# Notes on a minibinder for a bacterial GST C-terminal domain

## The site and the starting template

One glutamate gives this site its character: an acid with arginines close by, on a helical surface that also offers greasy patches and a proline-glycine loop. It belongs to a GST C-terminal domain-containing protein from Gammaproteobacteria, and the binder is a small helical protein of 91 residues. Every gain, loss or draw described here is a computational estimate, as is every structure; nothing is measured.

Target sequence: MYKAGFATSQDAYDEAVNGVFASLERLEQILGQHRYLTGDRLTEADLRLWTTLIRFDPVYVTHFKCDQRRISDYLNLYGFLRDIYQMPGIAETVDMAHIRNHYYRSHATINPHGIISIGPAQDLDEPHGRDVRFG

Starting binder, the first template: RRRFLGRRFRSPREVRRALRRIARRLARRLRERGSFDAEDRALLREFSALQTGYLEEYIDDDLFAYVFSDEDLEAIEPDERRRLSIVFALI

A model of the two together, with the target as the first chain:
């Protein structure tokens, strides 16, 4: 994501953004077979991915031009995002206004006028069904 | 040498080690209790800020390699490692 957003040439951007979506396609397939990245058990890998996914549609799509697809367009990635988000105590840790202000206003070379995009719609409280599907 | 959340870290390796330790603790808490209390929520916010600062500084776009580092695989139980190895072998 960051390498794509800070790219200063078309070739560097193309390489970086293709790498991002290649990774997302692989992760989408894994999360179609298992509730968590390593199987039935939630691990640190899931938290590394989740903290990236929570920022992807609000920030990385627009600010870093990672716009080939939205996380909300992936059945399993979007379900996984909502699964962890809806675990008791998690949603309260997400300050979306702060997240958006930090990114859109910290990188003058990317966004010199500090405009905060509307971004893609998503509903993080929509039922995900992964507890039943993999249960 | 960057400051993260008022802390000084000597190297990128120290930051990555701290990220691993925090994420492992949070994952264990979710597995054992199914929820986060106030202390866990504070720790998740710290993790998120530290990871953001780390990624901004080192600009690494290999998301799959970041998520599935070899070090993370070593922390997984043998049966779960076997299933994950099947996935890696197919990729």
């Amino acid at each position: 994501m960051y390498k794509a957003g800070f790219a200063t040439s078309q070739d560097a951007y193309d390489e970086a953004v293709n790498g991002v979506f290649a990774s997302l396609e692989r992760l989408e397939q894994i999360l179609g077979q298992h509730r968590y990245l390593t199987g039935d058990r939630l691990t640190e890998a899931d938290l590394r991915l989740w903290t990236t996914l929570i920022r992807f549609d609000p920030v990385y799509v627009t600010h870093f031009k990672c716009d080939q697809r939205r996380i909300s367009d992936y059945l399993n990635l979007y379900g996984f995002l909502r699964d962890i988000y809806q675990m008791p105590g998690i949603a309260e840790t997400v300050d979306m206004a702060h997240i958006r202000n930090h990114y859109y206003r910290s990188h003058a070379t990317i966004n010199p006028h500090g405009i905060i995009s509307i971004g893609p719609a998503q509903d993080l409280d929509e039922p995900h069904g992964r507890d039943v599907r993999f249960g | 040498r960057r400051r993260f959340l008022g802390r000084r870290f000597r190297s990128p390796r120290e930051v990555r080690r701290a990220l691993r330790r925090i994420a492992r603790r949070l994952a264990r808490r979710l597995r054992e209790r199914g929820s986060f209390d106030a202390e866990d929520r504070a720790l998740l916010r710290e993790f998120s800020a530290l990871q953001t600062g780390y990624l901004e500084e080192y600009i690494d776009d290999d998301l799959f390699a970041y998520v599935f580092s070899d070090e993370d695989l070593e922390a997984i139980e043998p049966d779960e490692r076997r299933r994950l190895s099947i996935v890696f072998a197919l990729i």

The glutamate is the target's E44. In the starting model, the binder's R20 and R24 form salt bridges with it from helix 1. Further along that helix, L30 meets the target's L42 and M87. Helix 2 runs past the target's T93, T51, Y103 and Y2.

## Around the target's N-terminus and Y103

The first mutant carries D61M, in the loop before helix 3. D61's side chain hydrogen-bonds to the backbone of the target's M1, Y2, K3 and A4, and the residue also packs against M1 and K3. Against the target, the D61M variant is predicted to perform on par with the template, which stays unchanged. M61 keeps only a slight contact with K3, since methionine cannot replace the acid's hydrogen bonds. The pose shifts, and new contacts elsewhere, such as I59 with the target's F6, may compensate.

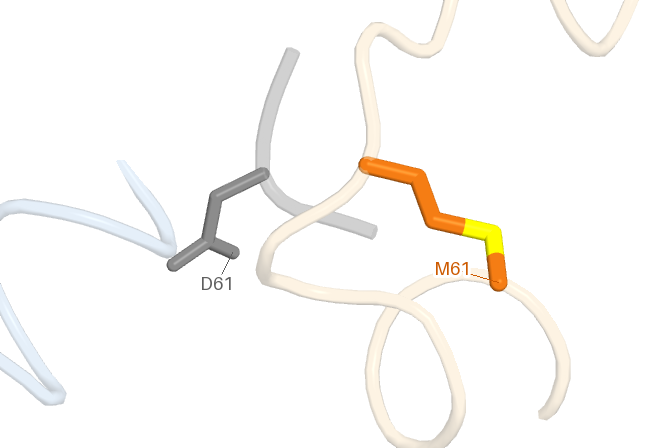
Close-up of D61M, with the old side chain in gray, the new one in orange and the old binder laid onto the new pose; no target residue (blue) is close enough to be drawn. Throughout, dashed lines are the polar contacts of just the one model drawn; only those that persist from model to model count as bonds in the text.

The next mutation is T52E, on helix 2, where the binder's T52 rests against the target's Y103. The T52E change is predicted to help binding, so E52 is carried forward in the template. E52 still packs on Y103 and now hydrogen-bonds to it as well. That added polar interaction is a likely reason for the gain, even though a few contacts from helices 3 and 4 disappear.

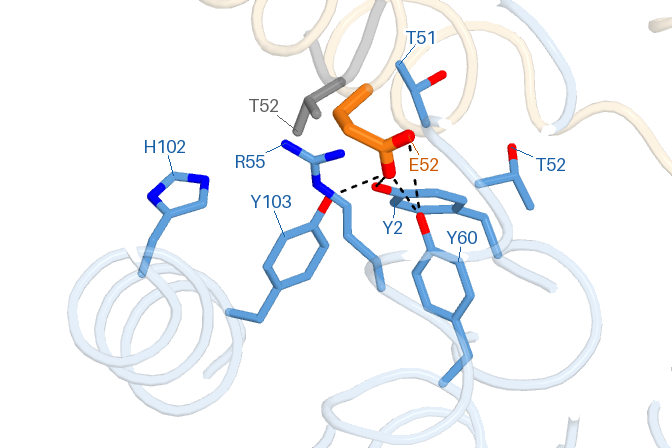
Close-up of T52E, with the target's Y2, T51, T52, R55, Y60, H102 and Y103.

## The L42–M87–I90 patch and the E92–T93 edge

L30R changes a helix 1 leucine that now packs on the target's L42, M87 and I90. L30R likely makes a looser binder than the template, by prediction, and L30 is kept. R30 still touches L42 and M87 but loses I90, while S35 and F36 lose contacts with P88 and G89. A charged side chain probably suits this nonpolar patch poorly.

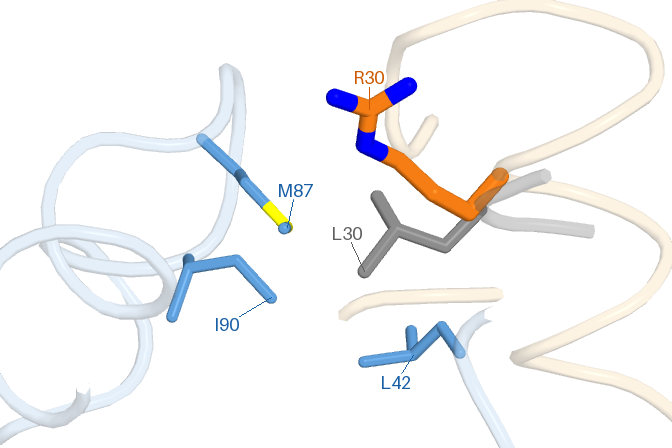
Close-up of L30R, with the target's L42, M87 and I90.

Another mutant combines R41Y and L44Q on helix 2 with Y66L on helix 3. The binder's R41 packs on the target's G89, E92 and T93, L44 packs on T93, and Y66 has no steady contact. Against the target, the R41Y, L44Q, Y66L variant is predicted to perform far worse than the template, which is retained. Y41 keeps E92 and T93 but loses G89; Q44 still meets T93, and L66 makes no steady contact. Losing the arginine's positive charge beside acidic E92 may contribute, but the three mutations are not separated.

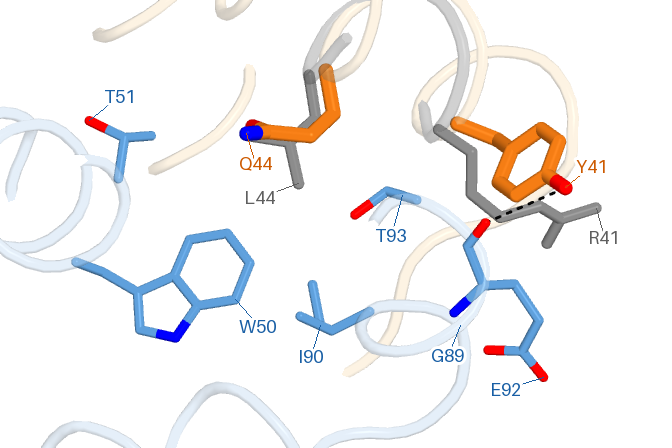
Close-up of R41Y and L44Q, with the target's W50, T51, G89, I90, E92 and T93.

## Helix 3 and the loop after it

F64Y adds a hydroxyl to a helix 3 phenylalanine. F64 packs on the target in the starting model, but has no steady contact in the current template. The F64Y change is predicted to be neutral for binding, and F64 stays. Y64 has no steady contact either, which fits the small effect.

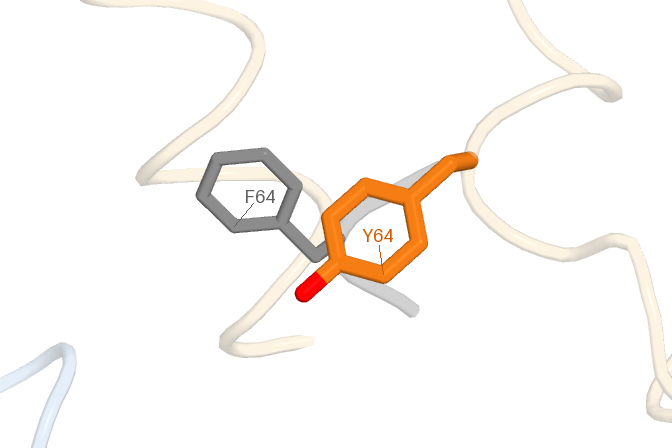
Close-up of F64Y, with the old binder laid onto the new pose and no target residue close enough to be drawn.

F68V trims an aromatic side chain in the following loop, again at a position without steady contact in the template. F68V likely makes the binder neither tighter nor looser than the template, by prediction, so F68 remains. V68 gains no steady contact. Nearby, Y66 picks up a hydrogen bond to the target's R48 while F47 loses T51, a mixed exchange consistent with little net change.

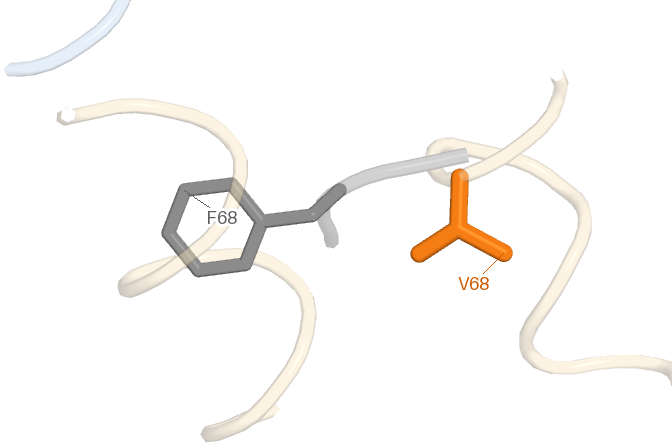
Close-up of F68V, with the old binder laid onto the new pose and no target residue close enough to be drawn.

## Helix 1 along R41 to L47, and helix 2 opposite

The next mutant joins L30Y and R31I on helix 1 with E56T on helix 2. L30 covers L42, M87 and I90. R31 packs on the target's R41 despite their like charges, and its side chain hydrogen-bonds to the backbone of L42. E56 packs on and hydrogen-bonds to H107. Against the target, the L30Y, R31I, E56T variant is predicted to perform far worse than the template, which does not change. Y30 and I31 have no steady contacts, and T56 meets Y2 instead of H107. The combined loss of nonpolar and polar contacts is a plausible reason, with no way to divide the blame.

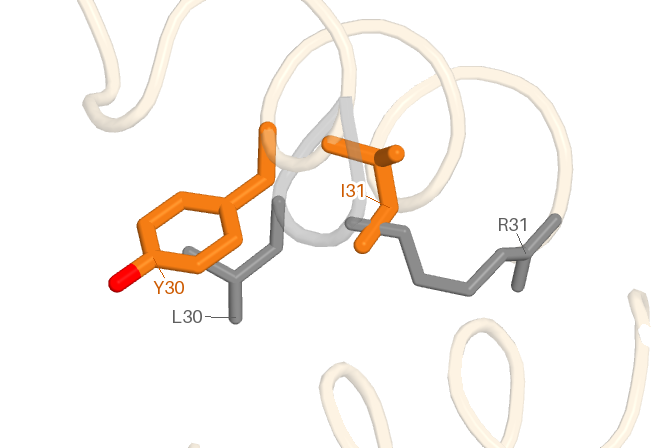
Close-up of L30Y and R31I, with the old binder laid onto the new pose and no target residue close enough to be drawn.

A27F, R31K and F68P come together in another mutant. The small A27 packs on the target's T43, R31 makes the contacts just described, and F68 has none that is steady. The A27F, R31K, F68P change is predicted to hurt binding, and none of the three is adopted. F27 reaches L42, T43, E44 and L47, but K31 and P68 lack steady contacts. The pose shifts and L30 loses L42 and M87, which may outweigh what the phenylalanine gains.

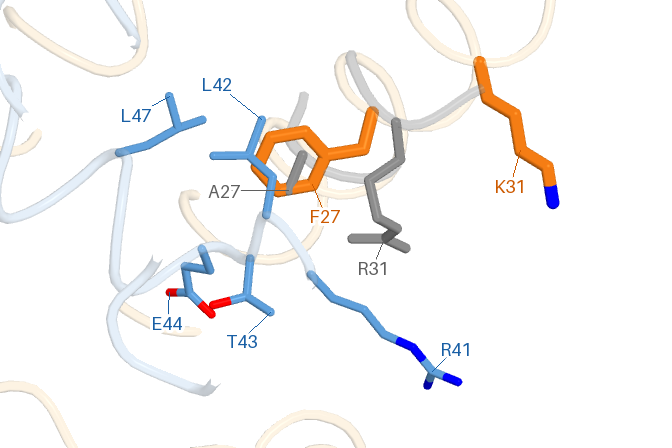
Close-up of A27F and R31K, with the target's R41, L42, T43, E44 and L47.

Q51Y places an aromatic ring on helix 2, where Q51 makes only marginal contact with the target's R48 and T51. Q51Y likely makes the binder neither tighter nor looser than the template, by prediction; Q51 is retained. Y51 packs on T51, T52 and R55 and hydrogen-bonds to T52. Why these extra contacts bring no predicted gain is not clear from the model.

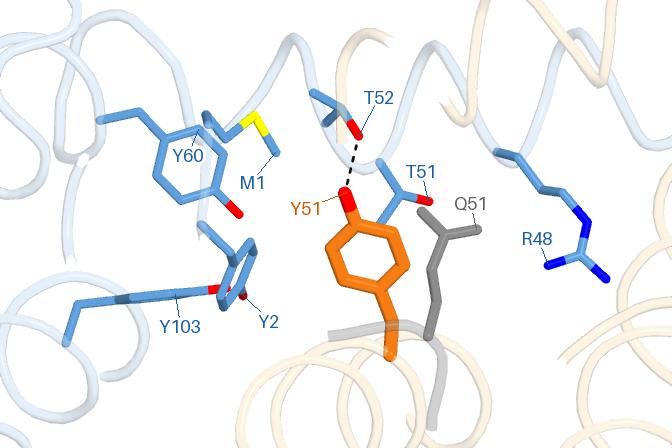
Close-up of Q51Y, with the target's M1, Y2, R48, T51, T52, Y60 and Y103.

A27Y and R31V return to helix 1, joined by G34F in the loop beyond it. A27 meets T43, R31 engages the target's R41 and L42, and G34 only grazes P88. Against the target, the A27Y, R31V, G34F variant is predicted to perform far worse than the template, which stands. The model gives no reliable placement for the new side chains, so their contacts cannot explain the drop. Added bulk at A27 and G34 is one possible factor; the lost charge at R31 is another.

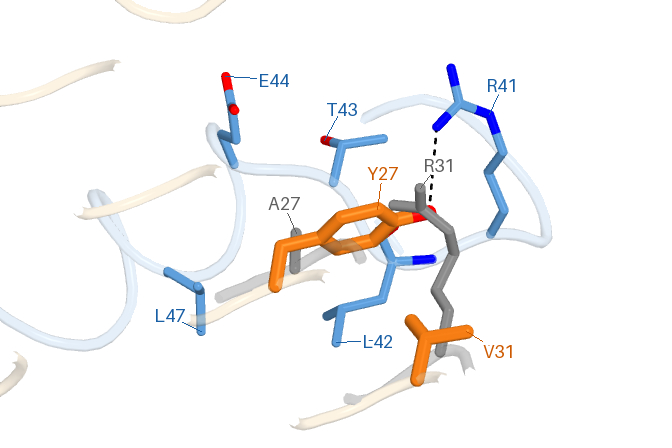
Close-up of A27Y and R31V, with the target's R41, L42, T43, E44 and L47.

## Helix 3 again, and the L42–M87 patch

F64E puts a negative charge where F64 still has no steady contact. The F64E change is predicted to be neutral for binding, and the template keeps F64. E64 makes no steady contact either, so even a large change in polarity has little to act on here. Elsewhere, the binder's L84 gains contact with the target's E44.

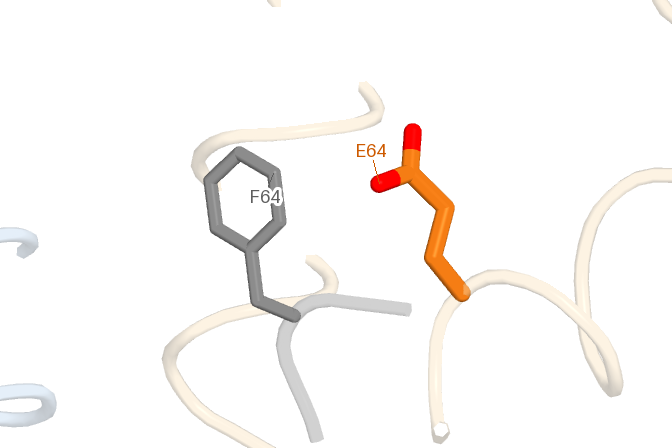
Close-up of F64E, with the old binder laid onto the new pose and no target residue close enough to be drawn.

E56I, L63I and L90A span helices 2, 3 and 5. E56 holds its hydrogen bond to H107; L63 and L90 have no steady contacts. E56I, L63I, L90A likely makes a looser binder than the template, by prediction, and all three original residues stay. I56 packs on Y2 instead of H107, I63 gains M1 and L24, and A90 remains without steady contact. Loss of the polar interaction with H107 may matter, but the combination leaves this unproven.

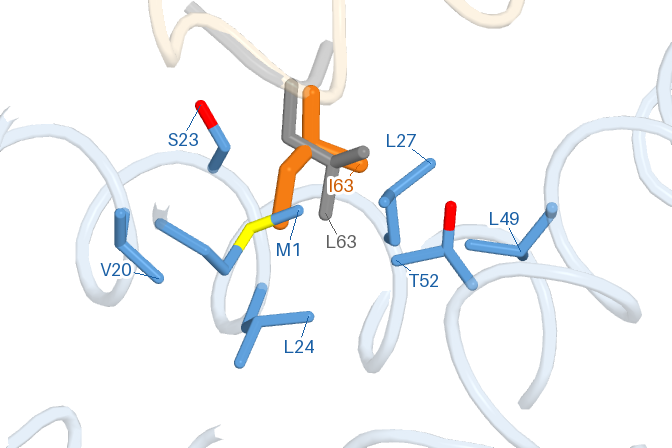
Close-up of L63I, with the target's M1, V20, S23, L24, L27, L49 and T52.

L30K tests the other common positive charge at the leucine facing L42, M87 and I90. Against the target, the L30K variant is predicted to perform worse than the template, so L30 remains. K30 keeps only M87. The binder's R41 gains a salt bridge with E92, and I91 gains M1, yet neither appears to offset placing a charge in the nonpolar patch.

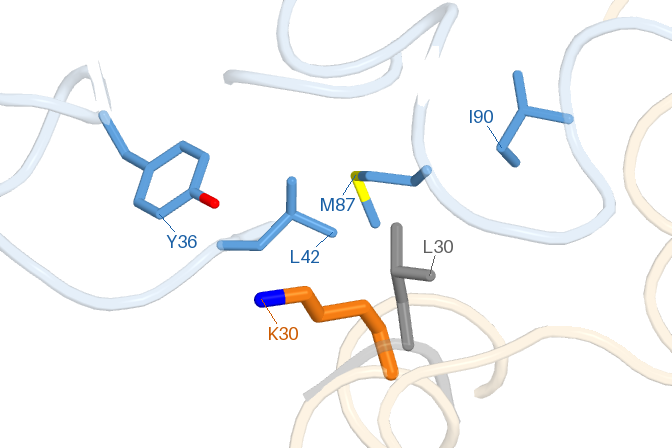
Close-up of L30K, with the target's Y36, L42, M87 and I90.

## From the I30–L37 patch back to E44

R45S on helix 2 joins D79E and R83M on helix 5. The side chain of R45 hydrogen-bonds to the backbone of E92, D79 has no steady contact, and R83 only brushes T38. The R45S, D79E, R83M change is predicted to help binding, and all three mutations enter the template. S45 loses its contact, while E79 packs on T38 and M83 on the target's I30 and L37. Methionine's nonpolar side chain suits those two residues, a likely contribution, though the gain cannot be assigned to one mutation.

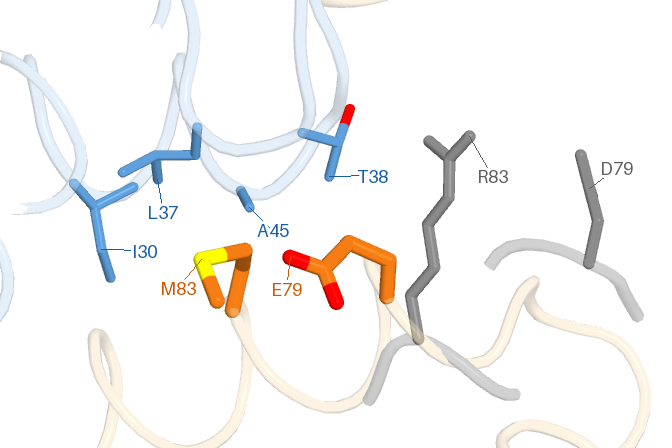
Close-up of R83M and D79E, with the old binder laid onto the new pose and the target's I30, L37, T38 and A45.

R41L isolates a helix 2 position seen earlier in combination; the binder's R41 packs on the target's E92 and T93. R41L likely makes a far looser binder than the template, by prediction, and R41 stays. L41 meets G89, I90 and T93 but loses E92, and F36 loses its backbone pairing with P88. Removing the positive charge near E92 is a plausible cause, and the new nonpolar contacts do not appear to compensate.

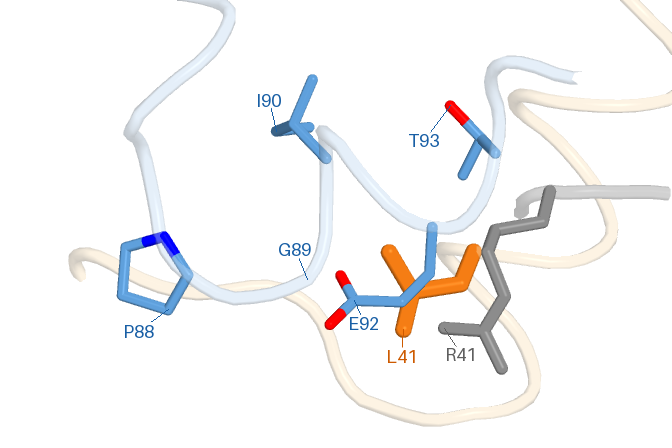
Close-up of R41L, with the target's P88, G89, I90, E92 and T93.

A23W replaces a small helix 1 residue that packs on the target's E44 and R48. Against the target, the A23W variant is predicted to perform far worse than the template, and A23 is kept. W23 packs on E44, L47 and R48, and its side chain hydrogen-bonds to the backbone of E44. Yet L26 loses L47, A27 loses T43 and F47 loses R48, suggesting that the bulky ring disturbs its neighbors.

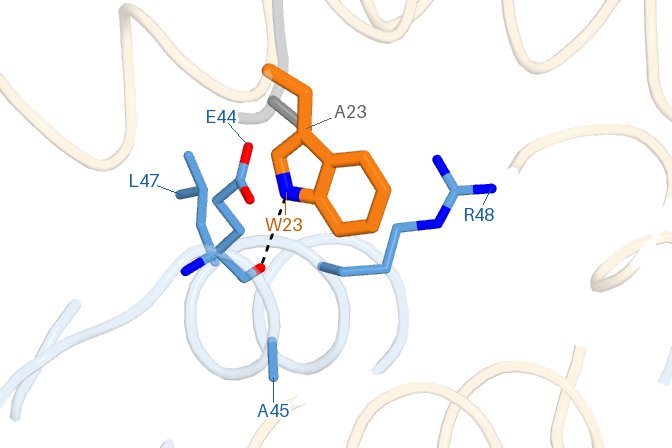
Close-up of A23W, with the target's E44, A45, L47 and R48.

## What this target wants from a binder

The best design overall carries T52E, R45S, D79E and R83M, and is predicted to bind far better than the starting one: RRRFLGRRFRSPREVRRALRRIARRLARRLRERGSFDAEDRALLSEFSALQEGYLEEYIDDDLFAYVFSDEDLEAIEPEERRMLSIVFALI

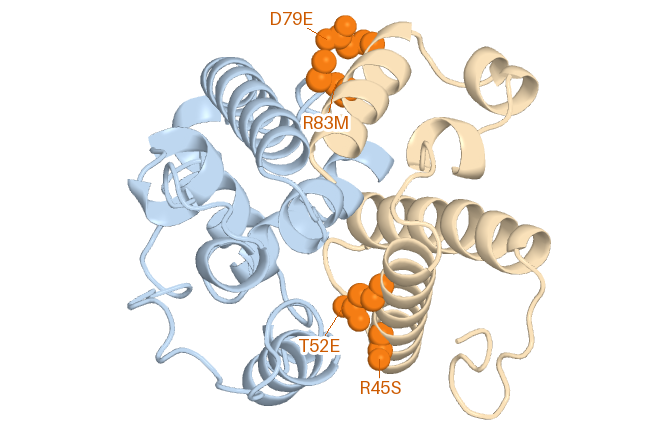
The whole final complex, with the target in pale blue, the binder in pale orange and the side chains that differ from the start as orange spheres.

The predictions favor a nonpolar residue at binder position 30, against L42, M87 and I90; arginine and lysine each fare worse there. They favor arginine at position 41, beside E92, and a small residue at position 23, against E44 and R48. At position 52, glutamate is the better choice: in the final model it hydrogen-bonds to Y103 and forms a salt bridge with the target's R55.

Other lessons are less certain. M83 against I30 and L37, and E79 against T38, belong to a favorable combination that also includes S45. Keeping R31 near L42, E56 near H107 and a small residue at position 27 looks prudent, but their replacements were only tried alongside other mutations. Position 64 tolerates tyrosine or glutamate, and F68V and Q51Y also change little.

What the predictions advise against is charge in the L42–M87–I90 patch, loss of the arginine beside E92, and bulk at position 23. More contact is not enough by itself: W23 and L41 both gain contacts, and both are predicted to weaken binding greatly.